The target is muconolactone delta-isomerase from Actinomycetes. Its site combines strands, which offer backbone hydrogen bonds, with helices and loops bearing nonpolar and charged side chains.

Target sequence: MDTAGVFALPAEARAEVVAREQRAGLALMKAGTLKSIWRVPGKHRNVGIWSARDADELHTVLSSLPIFPYASFDVTALATHPLITGDYAFARAGASSAH

Starting minibinder, 89 residues: SEPEIAVTMDVPPGVLTDFEWLDLQYLLNIAQLEVLIERPESPENRAQREWAKREIEQLEREWAGFEEYAEVAGEKDELEAAIAAAEAS

Predicted starting complex, target first:
Amino acid sequence: MDTAGVFALPAEARAEVVAREQRAGLALMKAGTLKSIWRVPGKHRNVGIWSARDADELHTVLSSLPIFPYASFDVTALATHPLITGDYAFARAGASSAH
Amino acid sequence: SEPEIAVTMDVPPGVLTDFEWLDLQYLLNIAQLEVLIERPESPENRAQREWAKREIEQLEREWAGFEEYAEVAGEKDELEAAIAAAEAS
């Protein structure tokens, strides 16, 4: 059922936000800042893996997105899992390390 | 190397239509696959690069179909709006 009788923006402005967001997202992927993205089914929601040096850099990048005034963001810091860091001592004895 | 961070973006109802949201997601999905193709070819990434090329082609076909449908719907909506405006004047 279409219940979107009230839009925050007129259609022309929405199209402009989408076009600007597409350009920003493409640039961020080309730069390696946005690495991967997935849609969450049934919602206007996606989950992405981002690369940033710290929270200040991440905030600057997210706040620069054209969609930022209209979206909410949930940020989950990730630490490297021991199985990924090369904690395989036997693997290090005679094998190459991951990049 | 820089830390990886999971970010969930949520756009509440009333900001974008379903079509506008999908338009953005299809472009972003294609873009991440294009990054894979733009890497220097190596034996380790050959299969992934070929998969990404096929996936992009499929996504482009799917999106072209949605885009054609939306153009027809958009033209109808514009006509209906023009009629409503004329009747109100």

Each round makes replacements in the parent sequence, the best binder so far. All structures and binding effects are computed, and would need confirming by experiment.

## Round 1

If we make Glu2Asp, Pro3Val and Glu55Asp, do we lose predicted affinity?

Prediction: No, we gain it. Unlike proline, valine has a backbone NH, and Val3 in the binder's strand pairs with target Ala52. Binder Asp55 adds a salt bridge to target Arg39, while Asp2 keeps the hydrogen bond to target Ser51. Either new bond may help, and all three replacements carry forward.

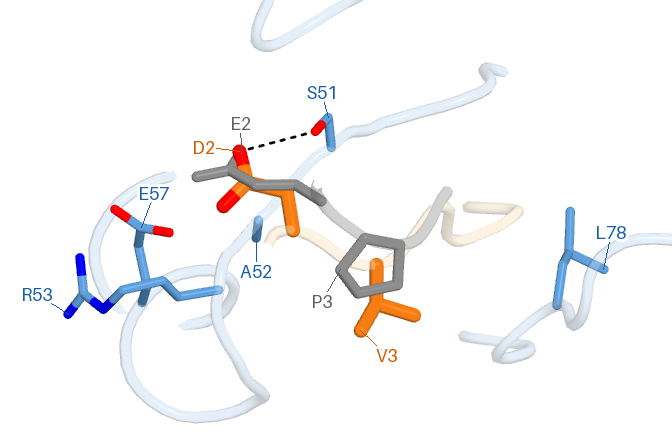
Glu2Asp and Pro3Val (old side chains gray, new orange) with target Ser51, Ala52, Arg53 and Glu57 (blue). The close-ups each come from a single predicted structure, whose polar contacts are dashed; only those that persist from model to model count as bonds in the text.

## Round 2

With Met9Phe, Glu20Met and Gln32Val, is the binder expected to become less sticky?

Prediction: Yes, less sticky. Binder Phe9 adds contact with target Ile67, but Met20 gives up the salt bridge to target Arg14, and Val32 the hydrogen bond to target Ile37's backbone. The polar losses may outweigh the extra packing.

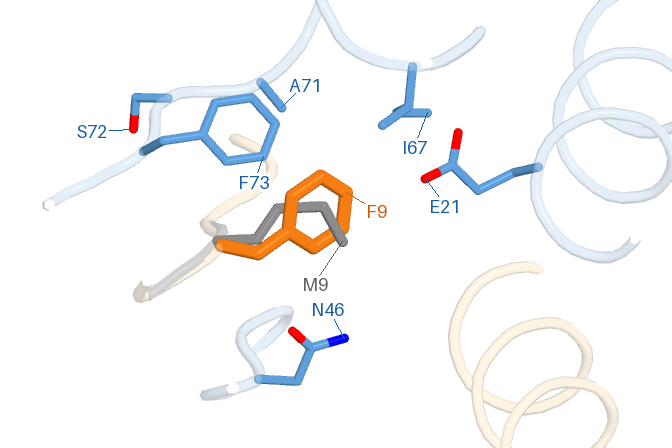
Met9Phe with target Asn46, Ile67, Ala71 and Phe73.

## Round 3

Is the variant with Asp2Tyr, Asp18Leu and Arg39Tyr predicted to bind more strongly?

Prediction: No, it appears to bind far more weakly. The replacements remove hydrogen bonds to target Ser51, His44 and the Met29 backbone, respectively. Binder Asp55 also loses its salt bridge. New contact between binder Tyr2 and target Arg53 seems poor compensation.

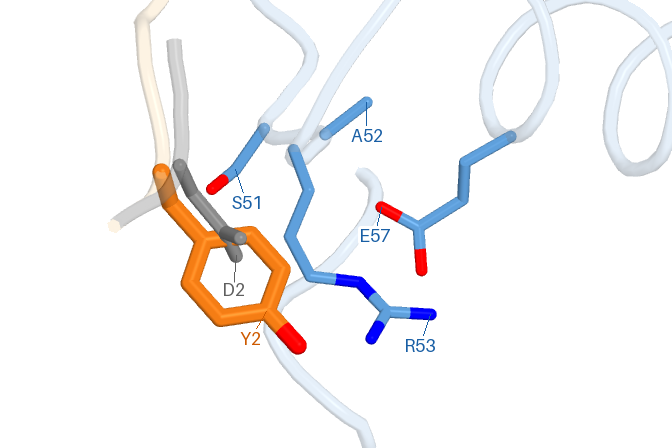
Asp2Tyr with target Ser51, Ala52, Arg53 and Glu57.

## Round 4

What is the expected affinity change for Met9Gly, Ala31Leu and Leu59Phe?

Prediction: A large decrease. Binder Gly9 keeps its backbone pairing but has no side chain to rest against target Asn46, Ala71 and Phe73, probably leaving a gap and loosening the strand. The enlarged helix residues keep their partners, target Leu26 and Arg39.

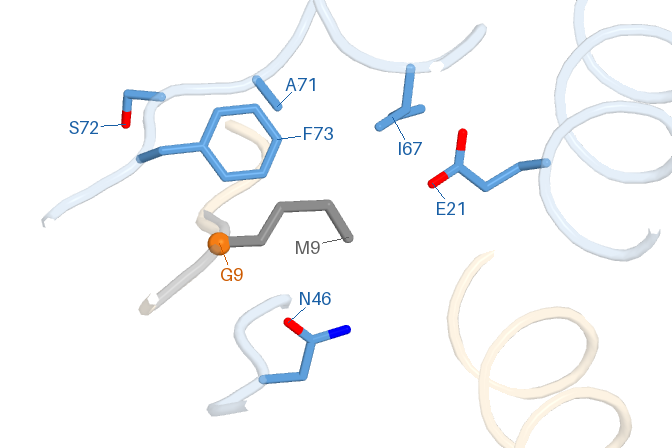
Met9Gly with target Asn46, Ala71 and Phe73.

## Round 5

Is modelled binding worse or better with Thr8Glu, Pro12Leu and Glu62Tyr?

Prediction: Worse. Binder Glu8 gains a salt bridge to target Arg45, and Leu12 settles against target Tyr70 and Ala71. However, the binder's second helix loses its salt bridges from positions 55 and 62 to target Arg39, which may cost more.

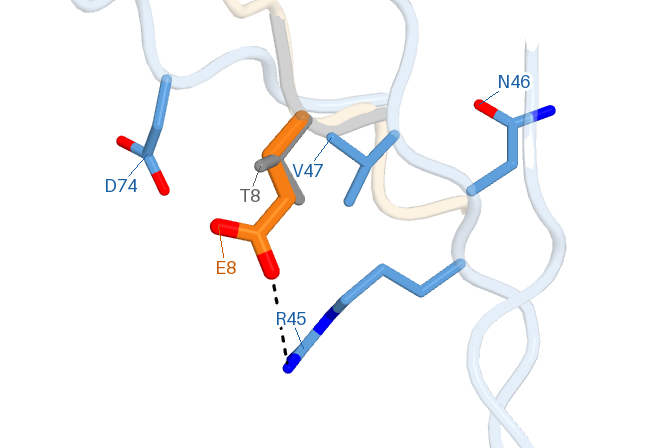
Thr8Glu with target Arg45, Val47 and Asp74.

## Round 6

If we make Thr8Glu, Thr17Ser and Gln48Arg, do we lose predicted affinity?

Prediction: No, we gain it. Arg48, on the binder's second helix, keeps the hydrogen bond to target Lys35's backbone and adds another to target Ser36, a plausible source of the gain. Binder Ser17 still touches target Phe7, while Glu8 forms no salt bridge this time. All three join the parent sequence.

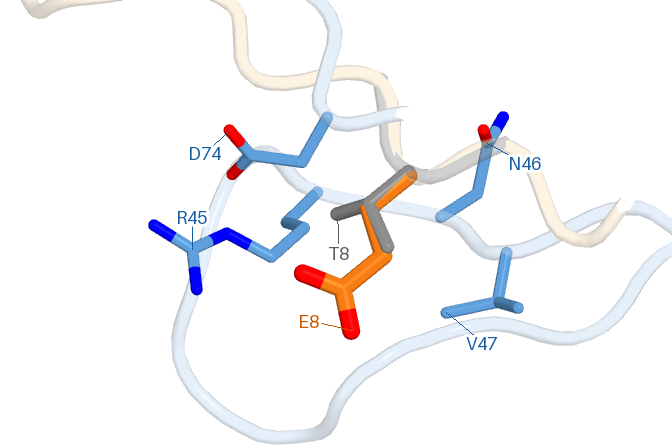
Thr8Glu with target Arg45, Val47 and Asp74.

## Round 7

With Val11Ala, Val15Met and Arg48Leu, is the binder expected to become less sticky?

Prediction: Yes, much less sticky. No reliable bound arrangement emerges, so the new contacts are unknown. In the parent sequence, the loop valines rest on target Ile67 and Tyr70, and Arg48 makes hydrogen bonds that a leucine side chain cannot. Disturbing any of these could matter.

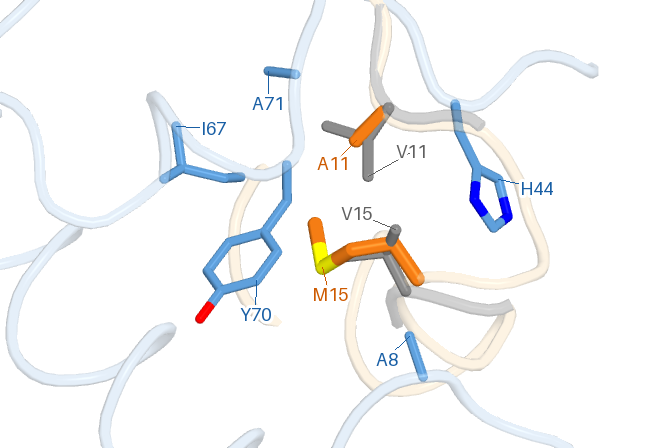
Val11Ala and Val15Met with target His44, Ile67 and Tyr70.

## Round 8

Is the variant with Glu8Arg, Asp10Glu and Ala31Pro predicted to bind more strongly?

Prediction: No, it appears to bind far more weakly. Binder Arg8 gains a salt bridge to target Asp74, and Glu10 preserves the one to target Arg45. Proline, though, may distort the binder's first helix. Elsewhere, binder Trp21 leaves target Asn46, and binder Arg48 loses its bond to target Lys35.

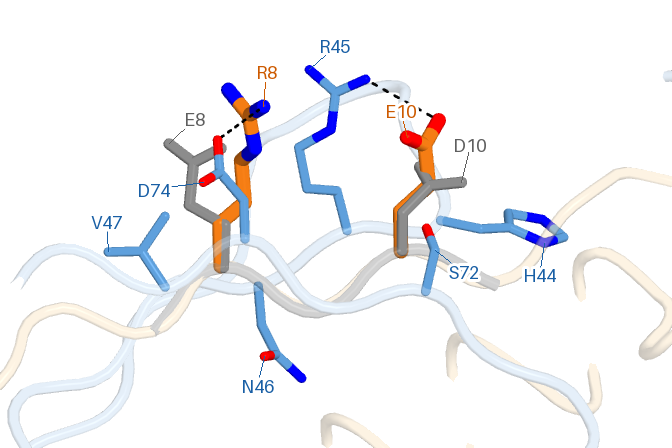
Glu8Arg and Asp10Glu with target Arg45, Ser72 and Asp74.

## Round 9

What is the expected affinity change for Glu8Phe, Ser17His and Ala31Leu?

Prediction: A large decrease. The contacts do not explain it: binder Phe8 adds packing against target Arg45 and Asp74, His17 gains a hydrogen bond to target Arg14, and Leu31 still meets target Leu26. Ala31Leu also features in round 4, so bulk there may be unwelcome.

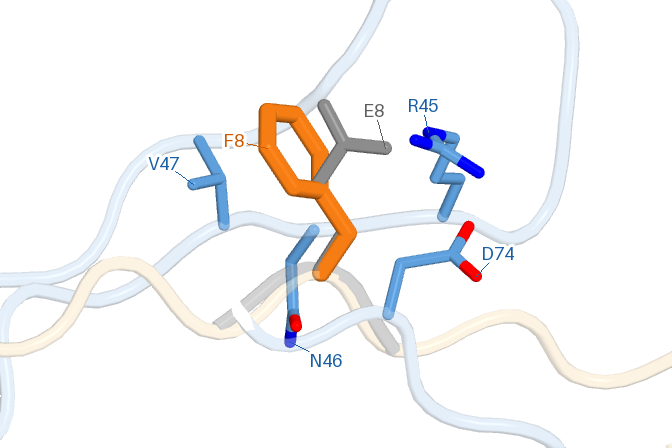
Glu8Phe with target Arg45, Val47 and Asp74.

## Round 10

Is modelled binding worse or better with Val3Tyr, Val11Met and Glu20Gln?

Prediction: Worse. Binder Tyr3 and Met11 reach target Arg53 and Tyr70, respectively, but neutral Gln20 trades the salt bridge with target Arg14 for a hydrogen bond. As in round 2, added packing may not repay the lost charge pair.

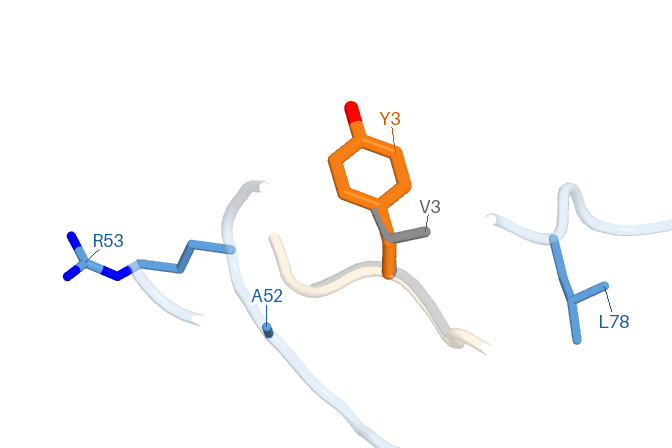
Val3Tyr with target Ala52, Arg53 and Leu78.

## Round 11

If we make Glu20Asp, Leu24Lys and Ala31Ile, do we lose predicted affinity?

Prediction: Yes, it falls sharply. The binder cannot be placed with confidence, so explanations are tentative. Along its first helix, Asp20 shortens the reach toward target Arg14, Lys24 puts a charge where leucine lies against target Val18, Glu21 and Gln22, and Ile31 adds bulk.

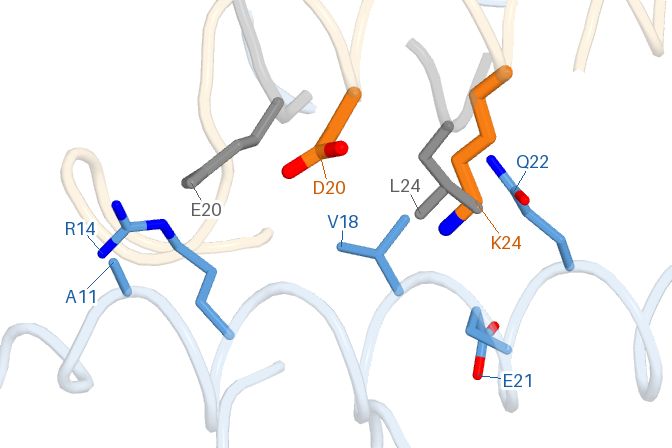
Glu20Asp and Leu24Lys with target Arg14, Val18, Glu21 and Gln22.

## Round 12

With Glu8Arg, Glu34Gln and Trp63Met, is the binder expected to become less sticky?

Prediction: No, it becomes stickier. Binder Arg8 turns a like-charge encounter with target Asp74 into a salt bridge, although it now lies against positive target Arg45. Binder position 34 only grazes target Leu26 and position 63 has no lasting contact, so Arg8 is the likeliest contributor, though it is not tested alone. All three carry forward.

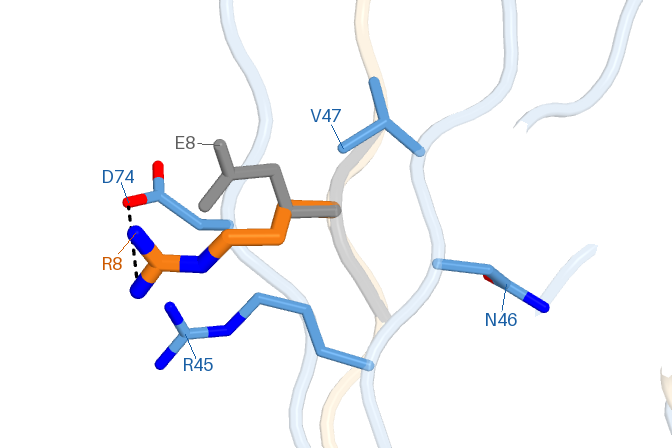
Glu8Arg with target Arg45, Val47 and Asp74.

## Round 13

Is the variant with Asp10Thr, Leu28Gln and Glu44Ser predicted to bind more strongly?

Prediction: No, it appears to bind far more weakly. Binder Thr10 reduces the salt bridge with target Arg45 to a hydrogen bond. Binder Gln28 bonds to target Gln22 but brings polarity near target Met29 and Ile37. Either could hurt, while binder position 44 remains without a steady partner.

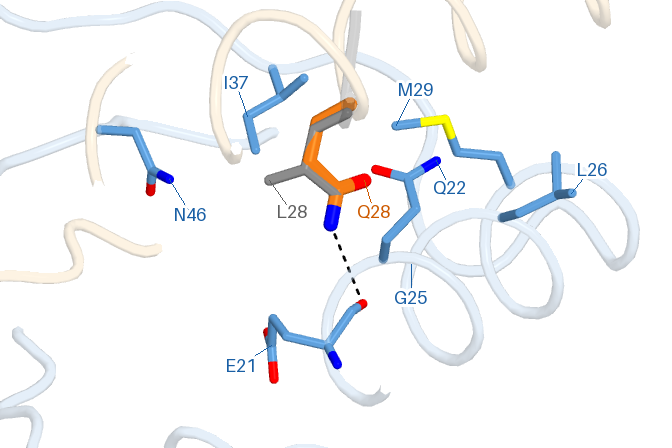
Leu28Gln with target Gln22, Gly25, Met29 and Ile37.

## Round 14

What is the expected affinity change for Asp2Ala, Arg8Glu and Val15Ala?

Prediction: A large decrease. Binder Ala2 loses the hydrogen bond to target Ser51, and Ala15 offers target Tyr70 less surface. Binder Glu8 pairs with target Arg45 but again faces negative Asp74. Binder Arg48 also loses its hydrogen bonds, so the cost is probably shared.

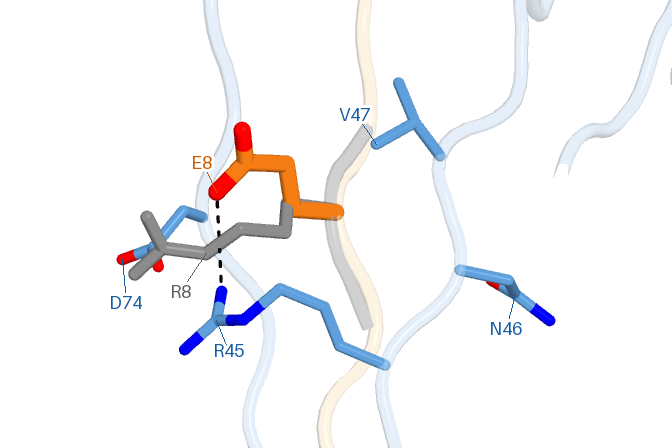
Arg8Glu with target Arg45, Val47 and Asp74.

## Round 15

Is modelled binding worse or better with Met9Leu, Asp18Asn and Leu24Lys?

Prediction: Far worse. The modelled complex is too uncertain to read, as in round 11, casting suspicion on the shared Leu24Lys. Still, branched leucine may fit poorly where binder Met9 sits, and Asp18Asn removes a charge beside target His44.

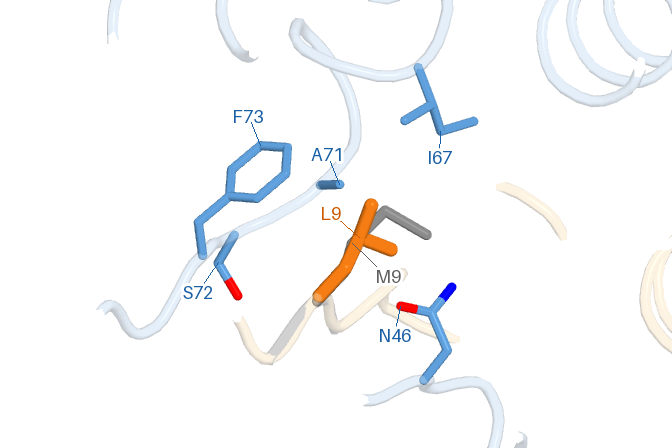
Met9Leu with target Asn46, Ile67, Ala71 and Phe73.

## Round 16

If we make Arg8Thr, Ser17Thr and Arg48Gln, do we lose predicted affinity?

Prediction: Yes, it falls steeply. With these starting residues restored, binder Thr8 lacks the salt bridge to target Asp74, and Gln48 lets go of target Lys35 and Ser36. Binder Thr17 still touches target Phe7, so the missing arginines are the likelier cause.

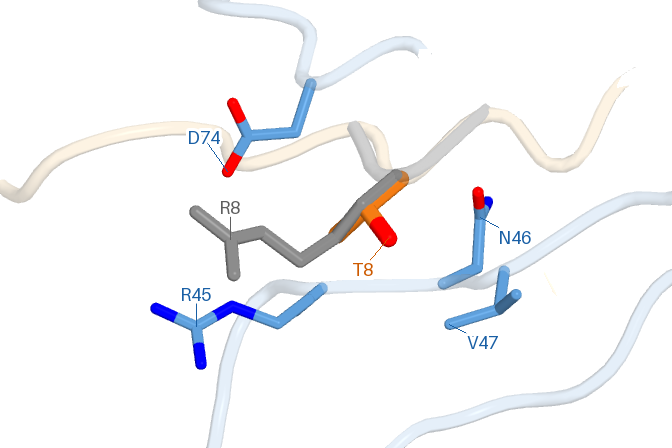
Arg8Thr with target Arg45, Val47 and Asp74.

## What the predictions favor

The best design comes from round 12 and is predicted to bind far better than the start. It carries Glu2Asp, Pro3Val, Thr8Arg, Thr17Ser, Glu34Gln, Gln48Arg, Glu55Asp and Trp63Met.

Final sequence: SDVEIAVRMDVPPGVLSDFEWLDLQYLLNIAQLQVLIERPESPENRARREWAKRDIEQLEREMAGFEEYAEVAGEKDELEAAIAAAEAS

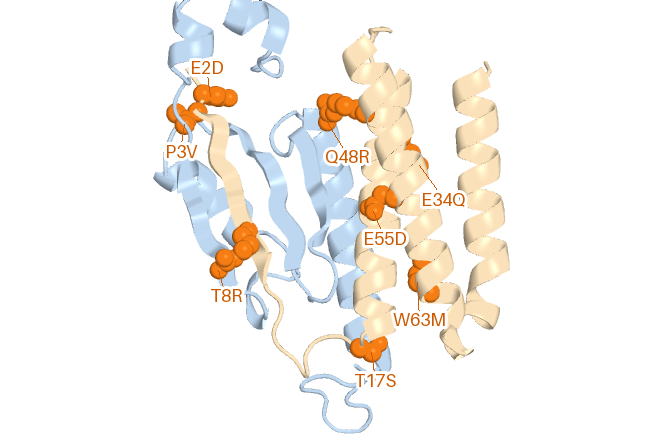
The final complex, with the target pale blue, the binder pale orange and side chains that differ from the start as orange spheres.

Because replacements come in groups, preferences at single positions are inferences. The predictions favor a binder whose residues 3 to 11 pair with the target's backbone, with nonpolar Ile5, Val7 and Met9 covering target Leu58, Leu62, Ile67 and Phe73. On the strand's other face, they favor complementary charges: binder Arg8 for target Asp74, and binder Asp10 for target Arg45. Valines at binder positions 11 and 15 suit target Ile67 and Tyr70.

In the binder's helices, they favor acids at 20 for target Arg14 and at 55 and 62 for target Arg39, leucines at 24 and 28, and small alanine at 31. Polar binder residues Asp2, Asp18, Gln32 and Arg48 supply hydrogen bonds to target Ser51, His44, Ile37 and the Lys35–Ser36 stretch, respectively.

They disfavor trading these polar bonds for extra packing, replacing binder Met9, putting charge or polarity at 24 or 28, and placing proline or a bulky side chain at 31.